Mutating a minibinder against a mosquito C-type lectin

The target was a galactose-specific C-type lectin from the Culex pipiens complex, possibly a single domain of it.

Target sequence: MTQTWQNSRESQNANWFKAVEHCHSLGMQLVTIESKAKNDEVATFINTTESYNKYNYWIGGSDLAQKFSFKWLATGKPFEYTNWSANEPNNANNNEDCVHIVHQPQLRQFWTWNDHRCSKELDFLCENIASPVSGDSSEIKFFK

Starting binder sequence: EEDEEEDSEEDEERNQEVLQRIIKEINEVFNSGDDEELPRLEKEFKDLNEEVLELVLIWLEIKDQDQFDVLKPVVKKLLEEKRSQ

A model of the two together, with the target as the first chain:
Amino acid sequence: MTQTWQNSRESQNANWFKAVEHCHSLGMQLVTIESKAKNDEVATFINTTESYNKYNYWIGGSDLAQKFSFKWLATGKPFEYTNWSANEPNNANNNEDCVHIVHQPQLRQFWTWNDHRCSKELDFLCENIASPVSGDSSEIKFFK
Amino acid sequence: EEDEEEDSEEDEERNQEVLQRIIKEINEVFNSGDDEELPRLEKEFKDLNEEVLELVLIWLEIKDQDQFDVLKPVVKKLLEEKRSQ
């Protein structure tokens, strides 16, 4: 099955939270990148869909829940594979909790990641939600 | 005669090394919260060549952090001064 991607087709730049909401409204999720192969797929999609220039796209990672503990929103998994730009994430930036993927060859940033303030309006990438392994019915769990 | 392509690649590599050092210093200054470090950083910017200053500006635009807003005018002014020489 081909992976289905959605970027912001209109000039609908969105802060990170709005990007999450928009992907969900389509039945999708803000993209997760857990491997180099996935990063290359994202890069290829952007290259074939948009003109080759500098891009800033929100992806589905943040450390909002706990500073310096980056996780993918859609899966709850901590980052294991990473592709940070040089000197990123900025350990001392107080308001950069959200992750974007950047292509800026002049800075040697070839589809590498930066942390950024979540309120910034950027383009973003949605992906299809992977089917659950088990087909259990929806369930509400209480955690105290 | 020297190979101009190799000299250009060496200059670009040197510029990237300087850029990464300057980025590290920018982050250290604003992490410290020590306002007295800002004039030292601006003094270092004056010693940067035009190519590195252009790269710093691009980096500042990509980072787009409020704390760095004070740096963008300084870098732009220095670029104008270098280009007018």

All structures and changes in binding described here were predicted, not measured.

The first variant of the binder was Gln20Tyr + Gln65His. Gln20, in helix 1, had hydrogen-bonded to the target's Asn87, and Gln65, in a loop, to its Glu96. The pair was a poorer predicted binder, so the starting design remained the template. Tyr20 lay against the target's Ala86 and Asn87, while His65 reached Asn93 and Arg117 but dropped the Glu96 bond, a possible source of the loss.

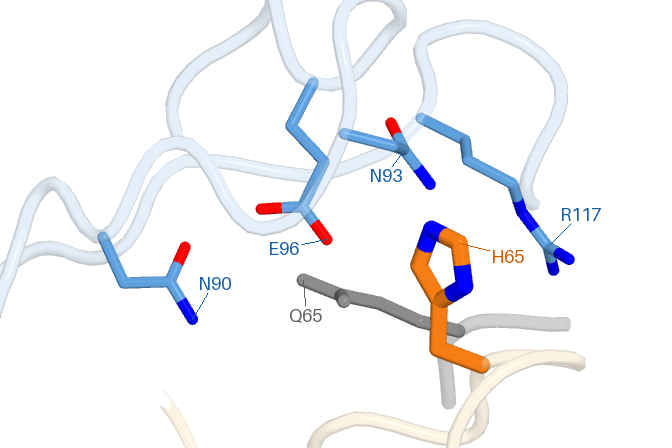
Gln65His near the target's Asn93, Glu96 and Arg117, with the old side chain gray, the new one orange and target residues blue. The close-ups each come from a single predicted structure, whose polar contacts are dashed; the text follows the consensus of the predictions, so the two can differ.

Gln16Tyr + Leu19Tyr changed helix 1, where Gln16 had touched the target's Arg108 and Gln106 backbone, and Leu19 had grazed its Leu107. This variant was predicted to bind more tightly and became the template. Both rings rested on Leu107, and Tyr16 also met Arg108 and hydrogen-bonded to the Leu107 backbone. Together they probably covered this patch more fully.

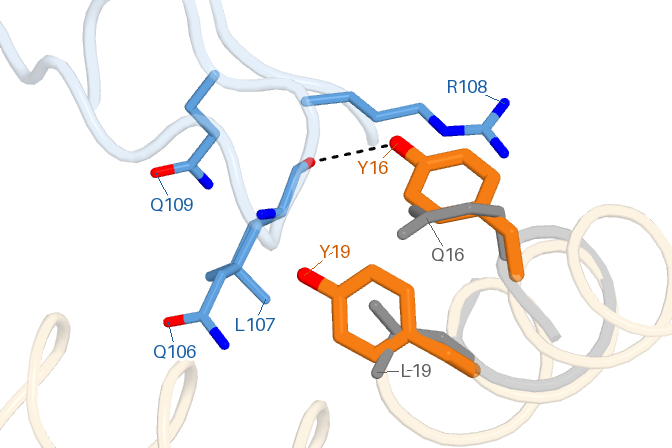
Gln16Tyr + Leu19Tyr beside the target's Gln106, Leu107 and Arg108.

Tyr16Gln + Ile58Asn removed one of those rings along with a helix 3 isoleucine that lay against the target's Gln104, Gln106 and Leu107. The result was a large predicted loss. No reliable bound structure emerged, so there were no contacts to inspect, though both mutations gave up nonpolar surface facing the same stretch of target.

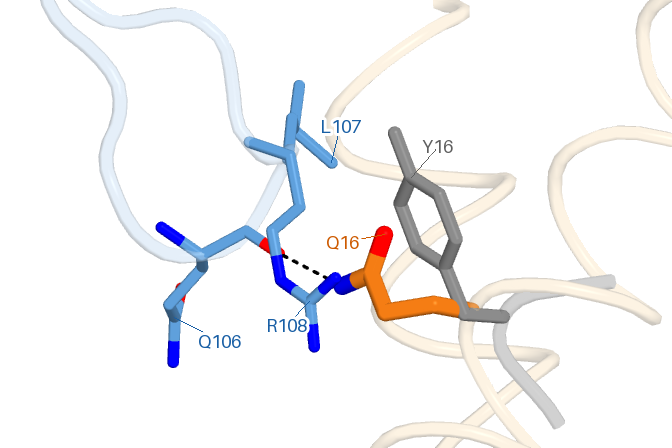
Tyr16Gln beside the target's Gln106, Leu107 and Arg108.

In Glu13His + Ile23Val, both in helix 1, the glutamate had formed a salt bridge with the target's Arg108 and the isoleucine had rested on its Asn87. The variant underperformed in silico. Val23 kept its contact, whereas His13 hardly reached Arg108, making the missing charge pair the likelier cause.

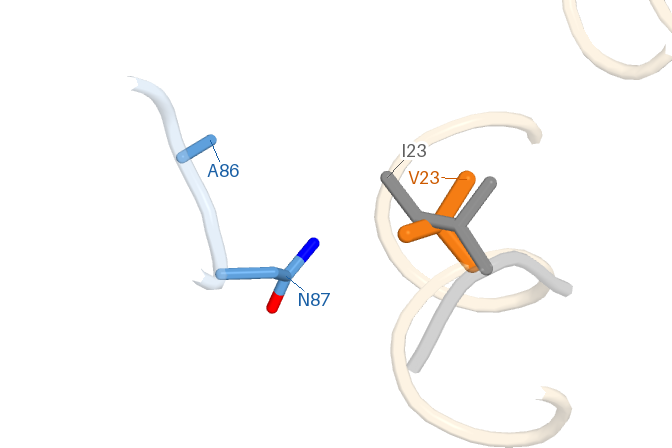
Ile23Val next to the target's Ala86 and Asn87.

Lys24Leu replaced a helix 1 residue that only brushed the target's Asn87. Predicted binding was essentially unchanged, and the template kept lysine. Leu24 settled against Asn87, and the binder's Ile62 picked up the target's Val102, but the added contact apparently counted for little.

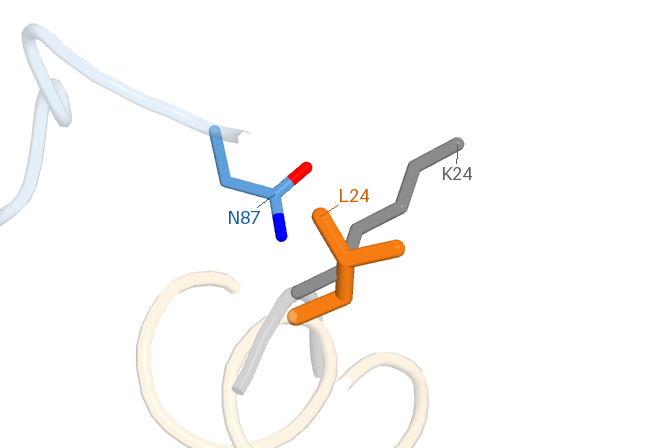
Lys24Leu next to the target's Asn87.

Next came Leu55Arg + Phe68Tyr. Leu55, in helix 3, had leaned on the target's Leu107, and Phe68, in helix 4, had skimmed its Asn90. The combination was computed to be favorable and was carried forward. Arg55 kept the Leu107 contact and hydrogen-bonded to the target's Gln106 backbone, despite the like charge of Arg108 nearby, while Tyr68 stayed peripheral. Elsewhere the binder's Glu12 regained a salt bridge to Arg108, Asn31 and Gln65 added hydrogen bonds, and Tyr16 lost its own. The benefit may have been spread across the interface.

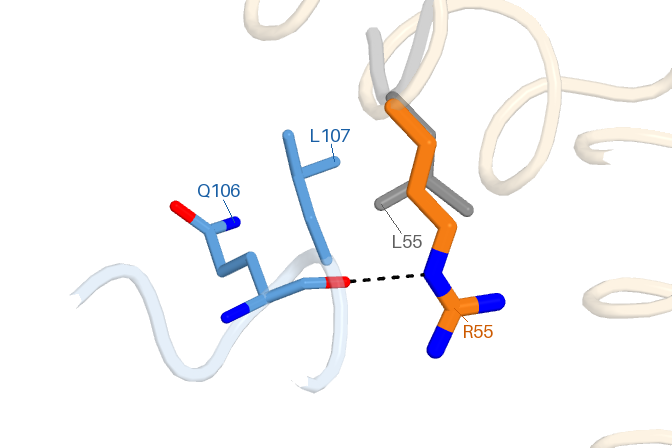
Leu55Arg beside the target's Gln106 and Leu107.

Gln20Leu altered a residue now bonded to the target's Asn87 only through its own backbone. It was a better predicted binder and became the template. Leu20 retained that bond and added contact with the target's Ala86, whose methyl group suits a nonpolar neighbor. Tyr20 had also reached Ala86, but its effect could not be separated from that of Gln65His.

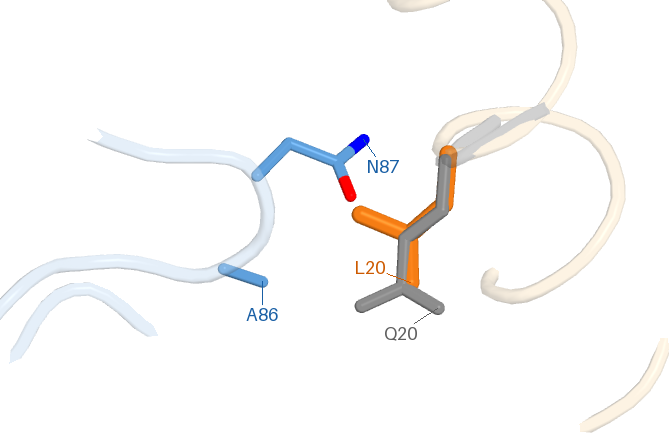
Gln20Leu next to the target's Ala86 and Asn87.

Arg55His exchanged the side chain that spanned the target's Leu107 and Gln106 backbone. The variant was predicted to bind more weakly. His55 still touched Leu107, but the hydrogen bond vanished, as did the salt bridge from the binder's Glu12. Arginine's reach seemed to be worth any repulsion from the target's Arg108.

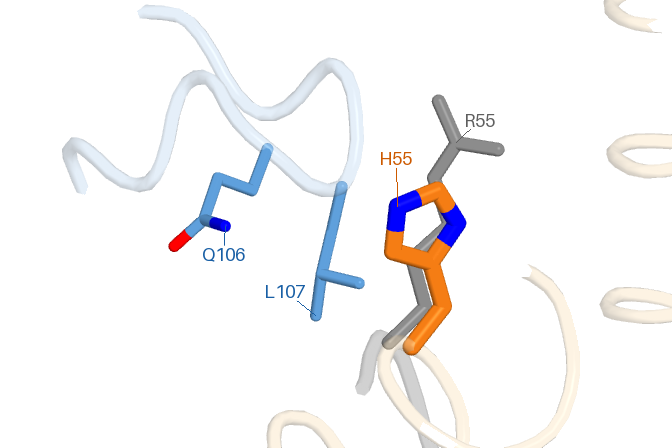
Arg55His beside the target's Gln106 and Leu107.

Glu12Tyr + Asn31Gln changed two distant points on helix 1. Glu12 had paired with the target's Arg108, and Asn31 had nestled into its Asn91 to Asn94 loop, hydrogen-bonding to the backbone. This was computed to be strongly unfavorable. Tyr12 scarcely met Arg108, Gln31 made no lasting contact, and the binder's Asn27 lost its bond to the target's Asn90. An extra methylene may have spoiled the fit in the loop, though the lost salt bridge could also have contributed.

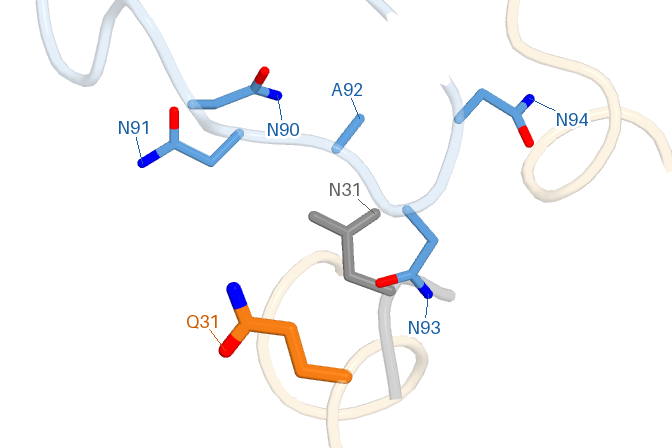
Asn31Gln at the target's loop from Asn90 to Asn94.

Asn31Asp + Ile58Ser addressed the same loop contact and the isoleucine lying across the target's Gln104, Gln106 and Leu107. It was a far poorer predicted binder. Asp31 only grazed the target's Asn91, and the binder's Asn27, Gln65 and Gln67 lost hydrogen bonds to that loop. Ser58 bonded to Gln106 but left Gln104. Aspartate lacks asparagine's side-chain hydrogen-bond donor and serine lacks isoleucine's bulk, so either could have been costly.

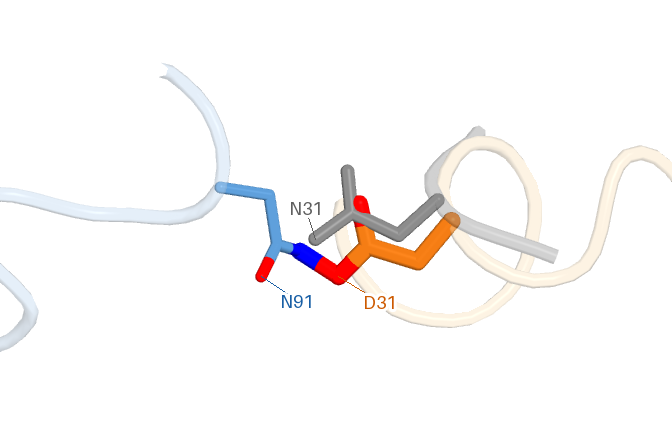
Asn31Asp near the target's Asn91, with the old binder superimposed on the new pose.

In Lys63Tyr + Gln65Leu, the lysine at the end of helix 3 had formed salt bridges with the target's Glu88, Glu96 and Asp115, and the glutamine had hydrogen-bonded to its Asn95 and Glu96. The variant underperformed badly in silico. Tyr63 bonded to the target's Asn114 instead, Leu65 made almost no contact, and the binder's Asn27 and Asn31 lost bonds too. The acidic cluster was left without its positive partner, which probably explained much of the loss.

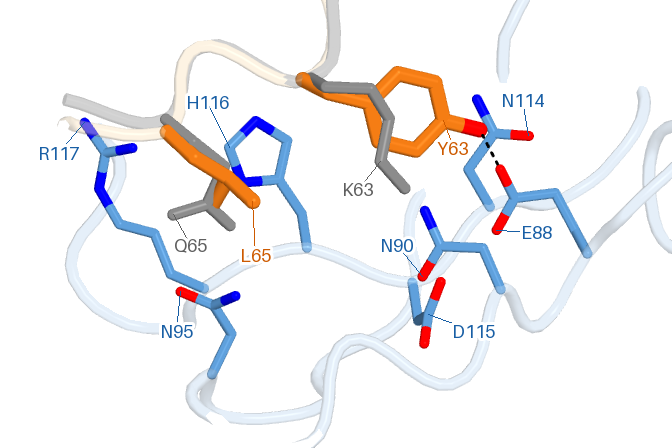
Lys63Tyr + Gln65Leu among the target's Glu88, Asn95, Asn114 and Asp115.

Ile23Val + Tyr68His involved residues that by now only brushed the target, at Asn87 and Ala92 respectively. The prediction hardly moved, and the template stood. Val23 stayed marginal and His68 had no persistent contact. This tolerance of valine supported attributing the earlier Glu13His + Ile23Val loss to position 13.

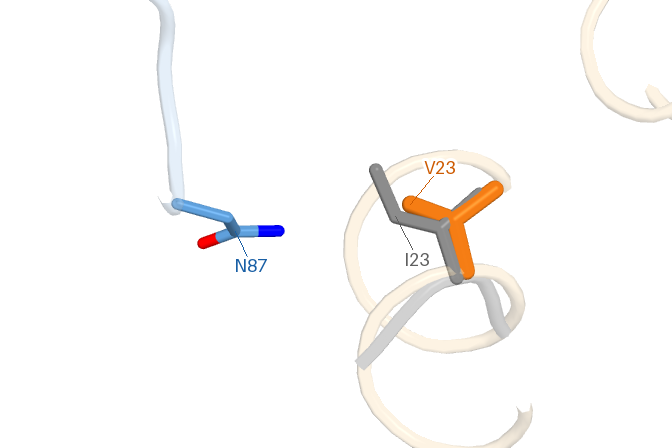
Ile23Val next to the target's Asn87.

Tyr16Glu put an acid in place of the ring lying against the target's Arg108. It gave a predicted loss. Glu16 did form a salt bridge with Arg108, but the binder's Arg55 lost its bond to the target's Gln106. An exposed charge pair apparently could not replace a broad aromatic face.

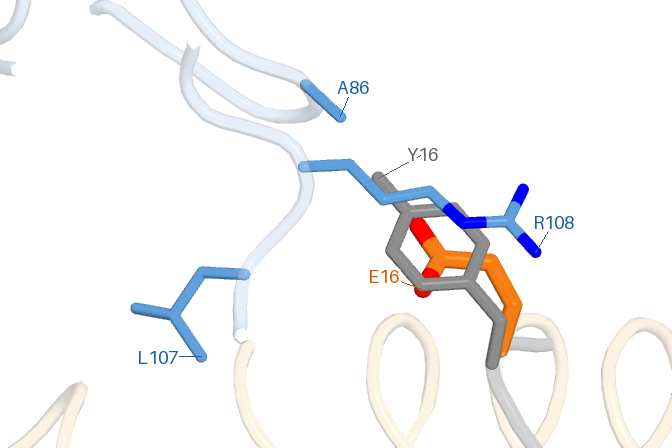
Tyr16Glu near the target's Leu107 and Arg108.

Glu13Leu + Arg55Gln replaced a salt-bridge partner of the target's Arg108 and the arginine contacting its Gln106 and Leu107. The pair was computed to be unfavorable. Gln55 preserved both contacts, but Leu13 barely reached Arg108 and the binder's Glu12 also let go of it. Losing these charge pairs was the plausible cause, and Glu12 had likewise disengaged with histidine at 55.

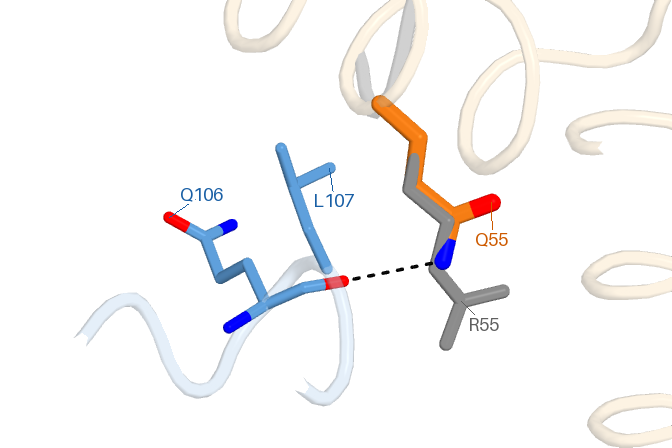
Arg55Gln beside the target's Gln106 and Leu107.

Tyr16Gln, now on its own, returned the residue facing the target's Arg108 to its starting identity. This was a poorer predicted binder. Gln16 still touched Arg108, but the binder's Arg55 again lost its hydrogen bond, suggesting that the ring helped seat its neighbors. The drop was smaller than for Tyr16Gln + Ile58Asn, which implicated Ile58 there, although the templates differed.

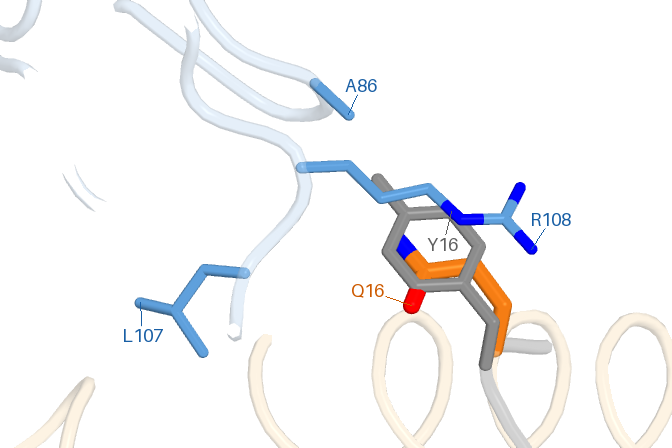
Tyr16Gln near the target's Leu107 and Arg108.

Lys43Glu + Gln67Glu combined a helix 2 position with no stable target contact and a helix 4 glutamine hydrogen-bonded to the target's Asn93. The variant outperformed the template in silico and replaced it. Glu43 stayed out of contact, and Glu67 touched Asn93 without the bond. The binder's Asp66 gained salt bridges to the target's Arg117 and Lys120, while Asp64 gave up Arg117 but held Lys120. Added negative charge may have suited this basic patch, but neither mutation was tested alone.

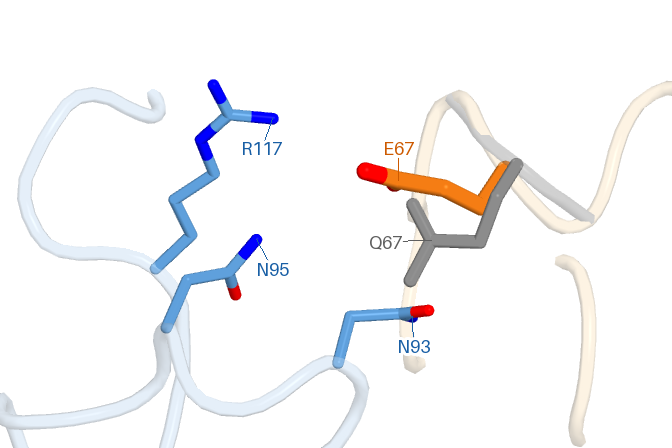
Gln67Glu near the target's Asn93, Asn95 and Arg117.

That variant was the best overall and a far better predicted binder than the start, with a confidently modelled interface. It carried Gln16Tyr + Leu19Tyr + Gln20Leu + Lys43Glu + Leu55Arg + Gln67Glu + Phe68Tyr.

Final binder sequence: EEDEEEDSEEDEERNYEVYLRIIKEINEVFNSGDDEELPRLEEEFKDLNEEVLERVLIWLEIKDQDEYDVLKPVVKKLLEEKRSQ

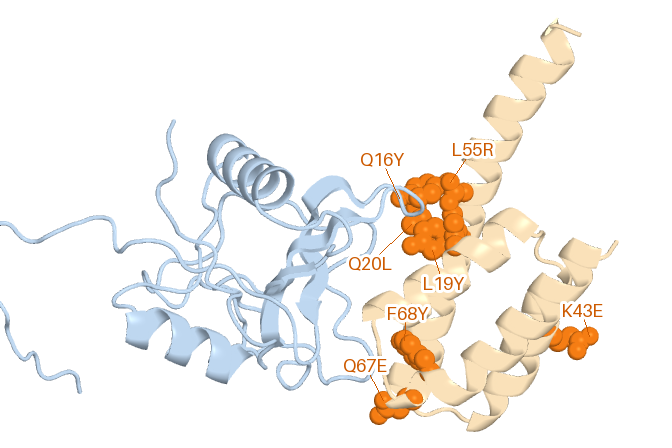
The final complex, with the target pale blue, the binder pale orange and side chains that differ from the start as orange spheres.

The predictions favored a binder that covered the target's Gln104 to Arg108 stretch with large side chains: tyrosines at binder positions 16 and 19, Ile58, Trp59 and Ile62, and an arginine at 55 reaching the backbone. Leucine at 20 suited the target's Ala86. They also favored matched charges, with the binder's Glu12 and Glu13 facing Arg108, Lys63 facing Glu88, Glu96 and Asp115, and Asp64 and Asp66 facing the Arg117 and Lys120 patch. The target's asparagine-rich loop was best met by neutral amides, namely Asn27, Asn31 and Gln65. Binder positions 23, 24 and 68 tolerated the substitutions tried.

The predictions argued against trading Tyr16 for glutamine or glutamate, or Arg55 for histidine, and against removing the acids at 12 and 13. The largest predicted losses came with replacing Asn31, Ile58 or Lys63, always alongside another mutation, so those residues are best kept even though their individual shares remain uncertain.